The target is the small subunit of bacterial acetolactate synthase.

Target sequence: MSPTLHENLRPNKAIIRDAKRPVLRLLVRNHPGVMSHVCGLFARRAFNMEAILCLPVEDGEKSVILLLVDEDERLEQVIRQLEKLEDVLDITQEEDGHEAFEAMAEYLAAR

Starting nanobody, numbered sequentially along the chain: DVQLQASGGGSVQAGGSLRLSCVASQNISNKPFLGWYRQVPGSQRERVALIVFGIPRYAGSVEGRFTISRDNAKNSIYLQMNNLKPEDSAVYYCRASLAEDYWGQGTQVTVSS

The predicted pose of the binder on its target:
């Protein structure tokens, strides 16, 4: 008998909690192309993103994107390239960003 | 721009209770990160309790003793602190975040043996 889909879809908390994987916080204009450009920068470098959370903020003209990314020496360069994108308004590292992904993991596990 | 006003600190004996309040100048129901942090002089600020997308999360050292909550009608965040220990002594700061980071001015909690 196979496990239920619920049990097989549980998030991997060890990866989510790994402090070596930084969380980036991007403030962006809420345009469809911005996510494609962000993902493309990471994909071209084989630079894995473990989790992504995107939410509209304020009046909906901007979004915040949280990115859980692998530890990689090229991260600073990728950040500088992301800053050049027209729709990316700000990038910082979010010290407590893992808590957002852990909260979502708990939400999904309880469903 | 959101201003946060923290209050409710004070002195209490070990085993006692305090309730911290943080009142926001604007509606905070759309802020996905709400929380309380604490800092002892000479140390880094540490997370105490958060409401993250409506889900409470606690530091291990306070779990079971502290309860975070909010009241949207009052634009307020609360921290109920029970069974206080001397190591809980610190300045407690409230925070509201995601797009921008807003911090309260802090309220001192002192727990004596």

All structures here are computed, so every effect on binding is a prediction rather than a measurement.

Predicted binding with Phe33Ser/Arg95Asn worsens. The replacements remove an aromatic ring from the binder's CDR1 and a positive charge from CDR3. Neither this variant nor the starting design docks convincingly, so contacts cannot explain the drop, and the start remains the reference.

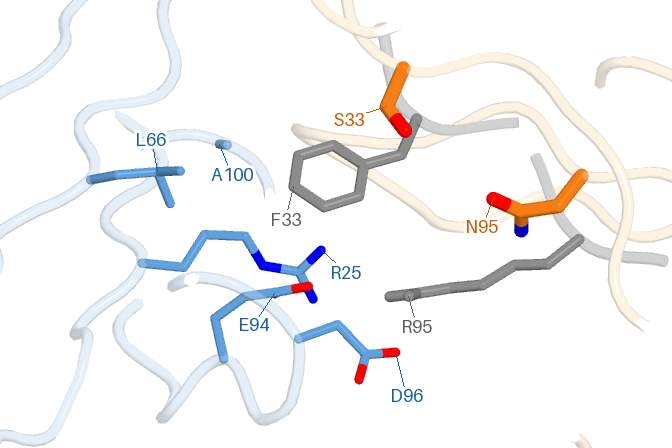
Phe33Ser/Arg95Asn near target Arg25, Glu94 and Asp96, with old side chains gray, new ones orange and target residues blue. Dashes in these pictures mark polar contacts in a single prediction; the text follows the consensus of the predictions, so the two can differ.

Phe33His alone likely disfavors complex formation. Histidine keeps a ring but makes it smaller and more polar. The pose is still unreliable, leaving the cause open, and Phe33 stays.

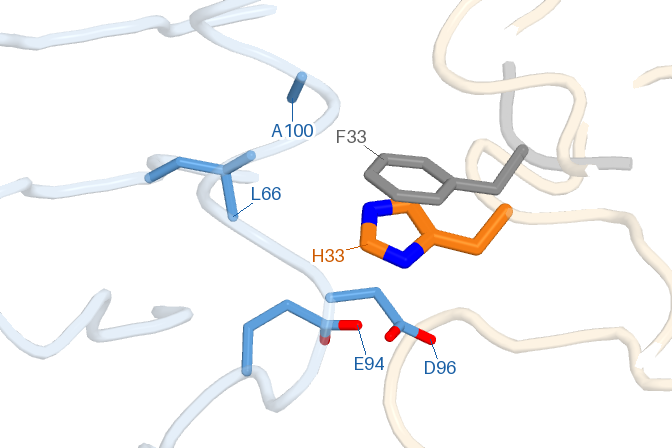
Phe33His near target Leu66, Glu94, Asp96 and Ala100.

Here Phe53Leu/Glu100Tyr raises predicted binding, and a credible pose appears. In CDR3, Tyr100 rests against target Leu27, a hydrophobic strand residue that plausibly suits a ring better than a carboxylate. The binder's Leu53, in CDR2, only grazes target Leu53, Leu55, Ala100 and Met104. The two effects are not separated, and both replacements enter the reference.

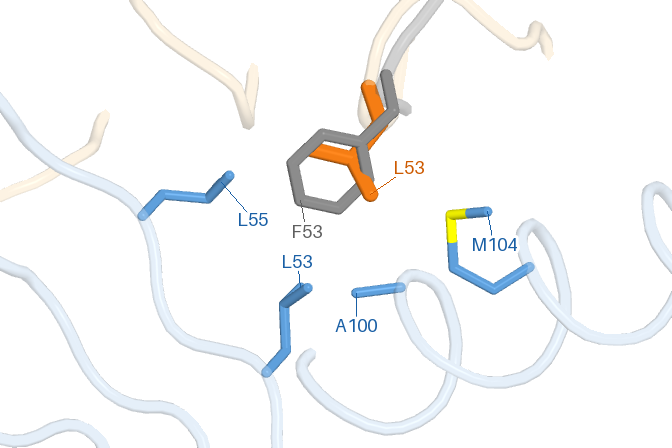
Phe53Leu with target Leu53, Leu55, Ala100 and Met104.

The Arg57Phe mutant looks like a step backward in the model. The binder's Arg57 forms salt bridges from CDR2 to Glu99, Glu102 and Glu106 on a target helix, and without it the pose becomes uncertain. This probably reflects leaving that acidic face with no positive partner, so the reference is unchanged.

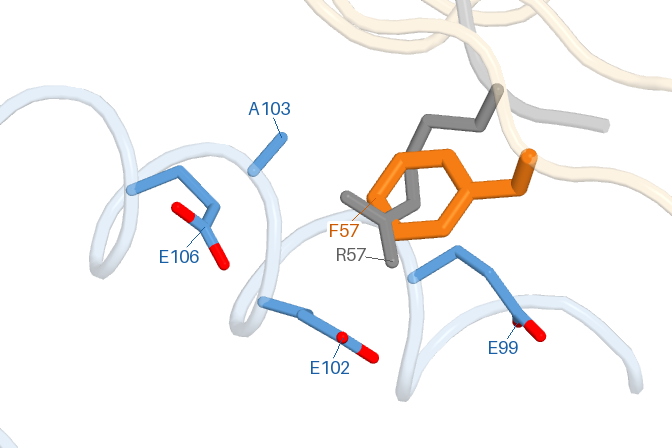
Arg57Phe beside target Glu99, Glu102, Ala103 and Glu106.

For Pro32Leu, the model expects binding to rise. The CDR1 proline makes no lasting contact, whereas leucine reaches Leu53 and Leu66 on the target's strands, and neighboring binder Phe33 shifts from target Gly97 to Asp96. Covering the two leucines is a plausible source of the gain, and Leu32 is carried forward.

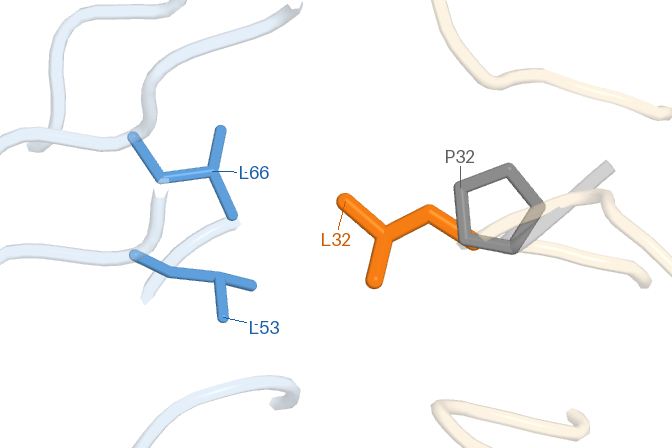
Pro32Leu with target Leu53 and Leu66.

The next step changes the binder by Leu50Tyr, and a large impairment of binding is predicted. Leu50, in CDR2, lies against target Asp96 and Glu99, while the tyrosine variant has no dependable pose. The larger, rigid ring may not fit there, and leucine is retained.

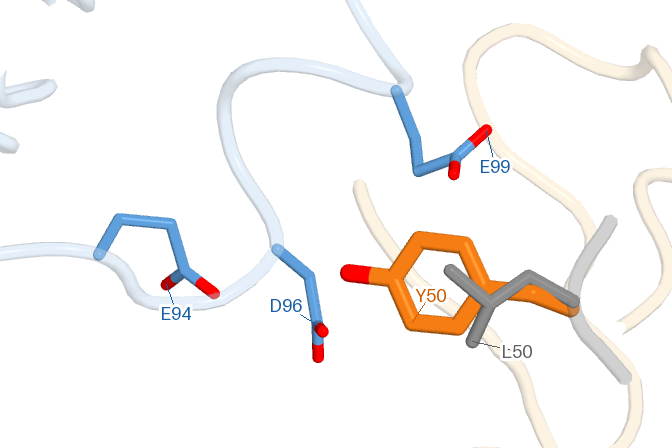
Leu50Tyr near target Glu94, Asp96 and Glu99.

Modeled binding with Leu53Phe/Ile55Arg/Arg57Phe improves. Binder position 55, which touched only target Ala103, now also forms salt bridges to Glu102 and Glu106, while Phe57 keeps the old arginine's packing on Glu99, Glu102 and Ala103. The restored Phe53 extends from target Met104 to Leu53, Ala100 and Ala103, though binder Leu32 loses target Leu66. Arg57Phe hurt on its own, so it may be tolerated now because Arg55 supplies the charge. All three enter the reference.

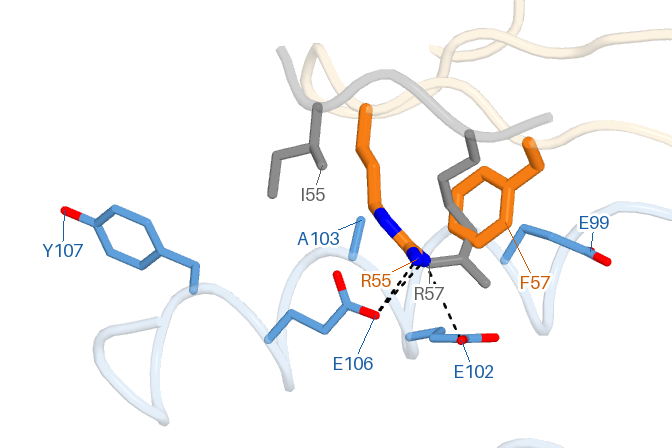
Ile55Arg/Arg57Phe along target Glu99, Glu102, Ala103, Glu106 and Tyr107.

Leu98Pro likely disfavors complex formation strongly. Both side chains contact target Val57 and Val64 from CDR3, and contacts elsewhere mostly increase, so they do not explain the result. Proline may constrain the loop unfavorably. The reference keeps Leu98.

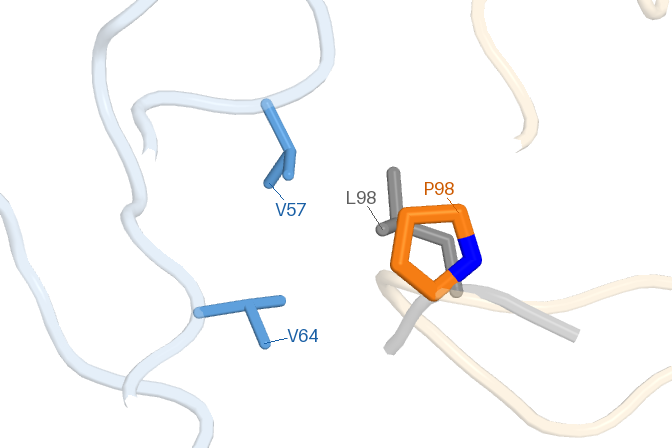
Leu98Pro against target Val57 and Val64.

Here Phe57Tyr/Arg95Tyr sharply lowers predicted binding. Tyr57 gains a hydrogen bond to the backbone of target Ala103 but loses Glu102. Arg95, despite lying near target Arg25, forms salt bridges to the loop residues Glu94 and Asp96, which Tyr95 only brushes. Binder Phe33, Leu50 and Phe53 also lose some packing. The missing salt bridges are a reasonable suspect, though neither replacement is isolated and neither is kept.

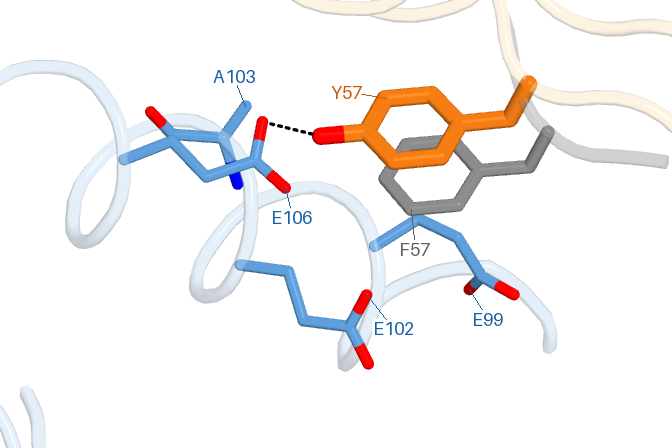
Phe57Tyr beside target Glu99, Glu102, Ala103 and Glu106.

The Arg55Ile/Phe57Arg/Tyr100Glu mutant, which restores three starting residues, looks like a setback in the prediction. Arg57 takes over the salt bridges to the target helix, but Glu100 abandons target Leu27, and binder Leu50, Val52 and Phe53 lose some contacts. With the charge still supplied, reduced packing seems the likelier cost. The reference stands.

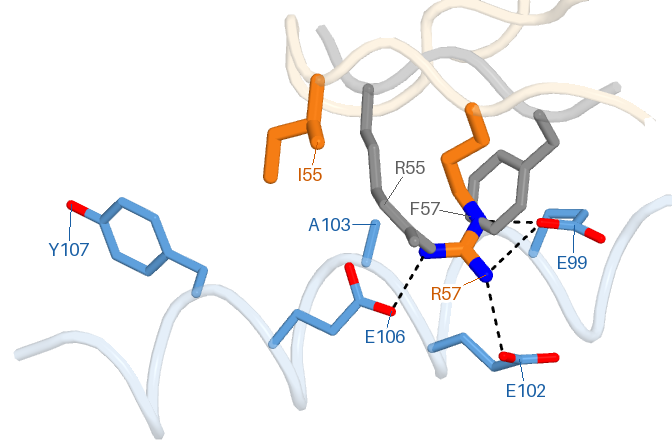
Arg55Ile/Phe57Arg along target Glu99, Glu102, Ala103, Glu106 and Tyr107.

For Val52Ile/Phe57Leu/Leu98Met, the model expects binding to fall steeply. In CDR2, Ile52 meets target Glu99 and Ala100 just as valine does, but Leu57 retains only Glu99, and binder Arg55 loses its salt bridge to Glu102. Met98 leaves target Val57 and Val64 and scarcely reaches Arg25. Shape appears to matter beyond hydrophobicity alone, although the loss cannot be assigned to one replacement. All three are dropped.

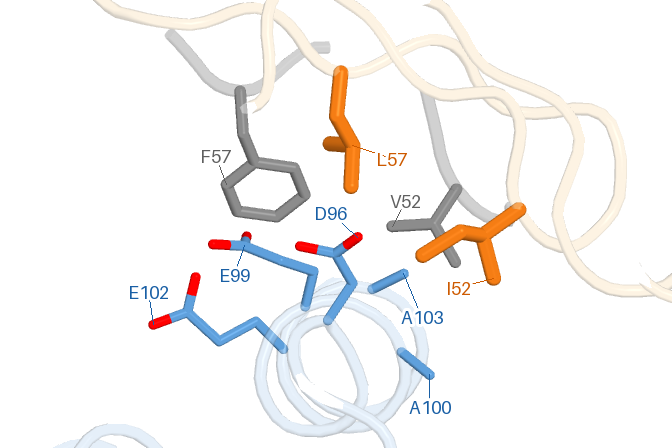
Val52Ile/Phe57Leu near target Asp96, Glu99, Ala100, Glu102 and Ala103.

The binder is then changed by Lys31Met/Tyr100Phe, and the predicted result is enhanced binding. Position 31 in CDR1 has no persistent target contact with either side chain. Phe100 keeps target Leu27 and adds packing on Asp90, perhaps settling better without the hydroxyl. Only position 100 offers a visible explanation, but an indirect effect of Met31 is possible, and both join the reference.

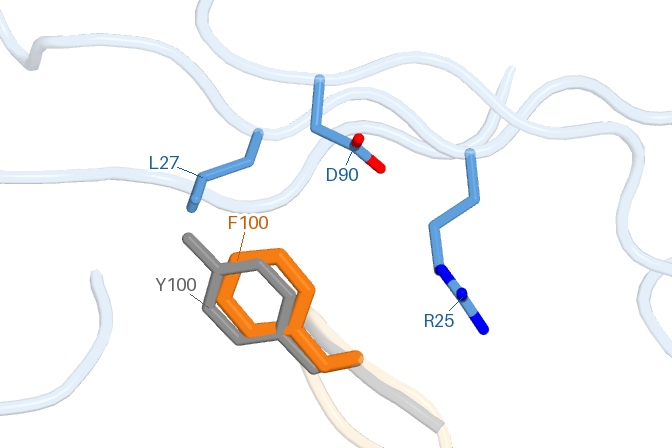
Tyr100Phe with target Arg25, Leu27 and Asp90.

Computed binding with Arg55Asn/Phe57Tyr/Phe100Ile worsens. Asn55 touches only target Ala103, giving up the salt bridges to Glu102 and Glu106, and Ile100 loses hold of Leu27 and Asp90. Tyr57 again hydrogen bonds to the Ala103 backbone, which apparently cannot offset losing both a charge and a ring. None is carried forward.

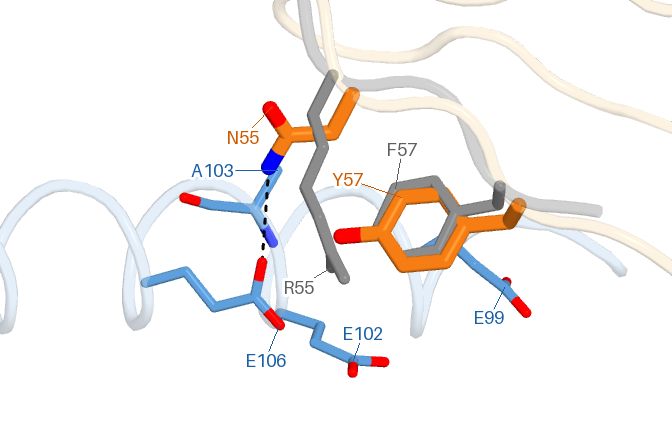
Arg55Asn/Phe57Tyr beside target Glu99, Glu102, Ala103 and Glu106.

Phe33Trp/Arg55His likely disfavors complex formation. Trp33 keeps target Glu94 and Asp96, trades Gly97 and Ala100 for Arg25 and Leu66, and hydrogen bonds to the Asp96 backbone. His55, probably neutral, preserves packing on target Ala103 and Glu106 but forms no salt bridge. Either the lost charge or the larger ring could be responsible, and the reference holds.

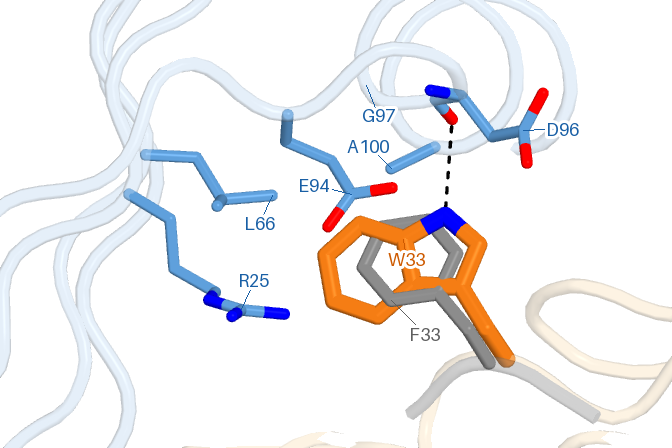
Phe33Trp among target Arg25, Leu66, Glu94, Asp96, Gly97 and Ala100.

Here Arg55Tyr/Ser97Val/Leu98Ile lowers expected binding by a wide margin. Tyr55 reaches target Tyr107 but gives up the salt bridges. In CDR3, Val97 replaces serine's hydrogen bond to target Arg25 with simple packing, and binder Ala99 loses its backbone hydrogen bond to the same arginine. Ile98 makes only glancing contact with target Val57, Glu58 and Val64. Several anchors seem to weaken together, and the set is discarded.

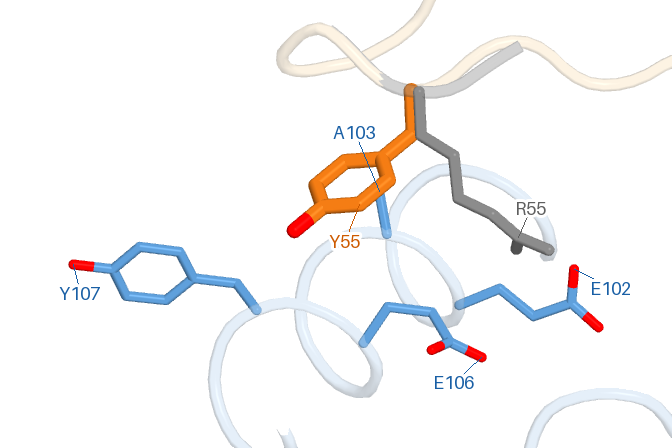
Arg55Tyr with target Glu102, Ala103, Glu106 and Tyr107.

The Phe33Gly mutant looks like a large step backward in the model. Phe33 covers target Glu94, Asp96, Gly97 and Ala100, while glycine holds none of them. Binder Ser97 also loses its hydrogen bond to target Arg25, and a new salt bridge from binder Arg45 to target Glu95 does not compensate. The ring probably both fills this site and supports nearby contacts, so it stays.

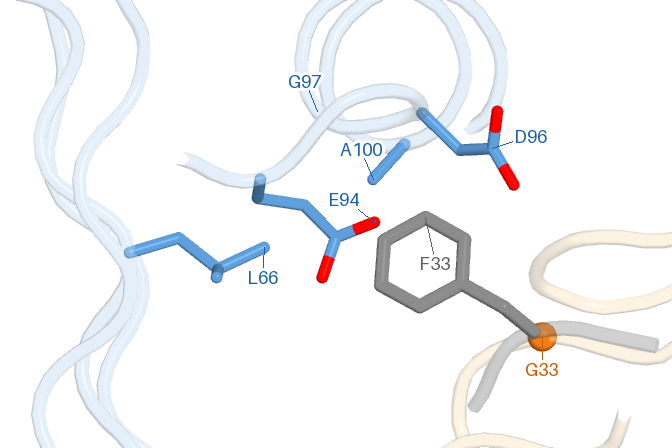
Phe33Gly near target Leu66, Glu94, Asp96, Gly97 and Ala100.

The best design is the reference reached with Lys31Met/Tyr100Phe, differing from the start by Lys31Met/Pro32Leu/Ile55Arg/Arg57Phe/Glu100Phe. It is predicted to bind far better than the start, with moderate confidence in the modeled interface.

Final sequence: DVQLQASGGGSVQAGGSLRLSCVASQNISNMLFLGWYRQVPGSQRERVALIVFGRPFYAGSVEGRFTISRDNAKNSIYLQMNNLKPEDSAVYYCRASLAFDYWGQGTQVTVSS

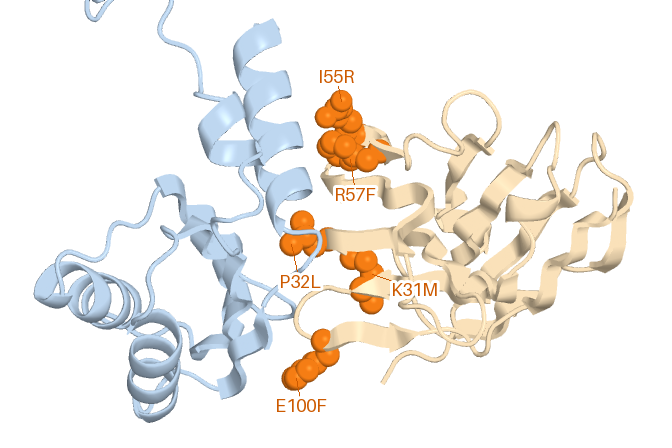
The final complex, with the target pale blue, the binder pale orange and side chains that differ from the start as orange spheres.

Against this target, the predictions favor positive charge on the acidic helix and loop, combined with close hydrophobic packing. Binder Arg55 pairs with target Glu102 and Glu106, and Arg95 with Glu94 and Asp96. The untested framework residues Arg47 and Tyr37 add polar contacts to target Asp96, with Arg47 also reaching Glu99. Phenylalanine suits binder position 33 at the start of the helix, 53 and 57 along it, and 100 over target Leu27. Leucine suits position 32 by target Leu66, 50 by Asp96 and Glu99, and 98 by Val57 and Val64. Target Arg25 is met by hydrogen bonds from binder Ser97 and the Ala99 backbone, and by a salt bridge from Asp101.

The clearest things to avoid, each tested singly, are histidine or glycine at binder position 33, tyrosine at 50, proline at 98, and leaving both 55 and 57 without an arginine. With less certainty, since the replacements came in groups, the predictions also favor keeping Arg95, Ser97 and an aromatic ring at 100.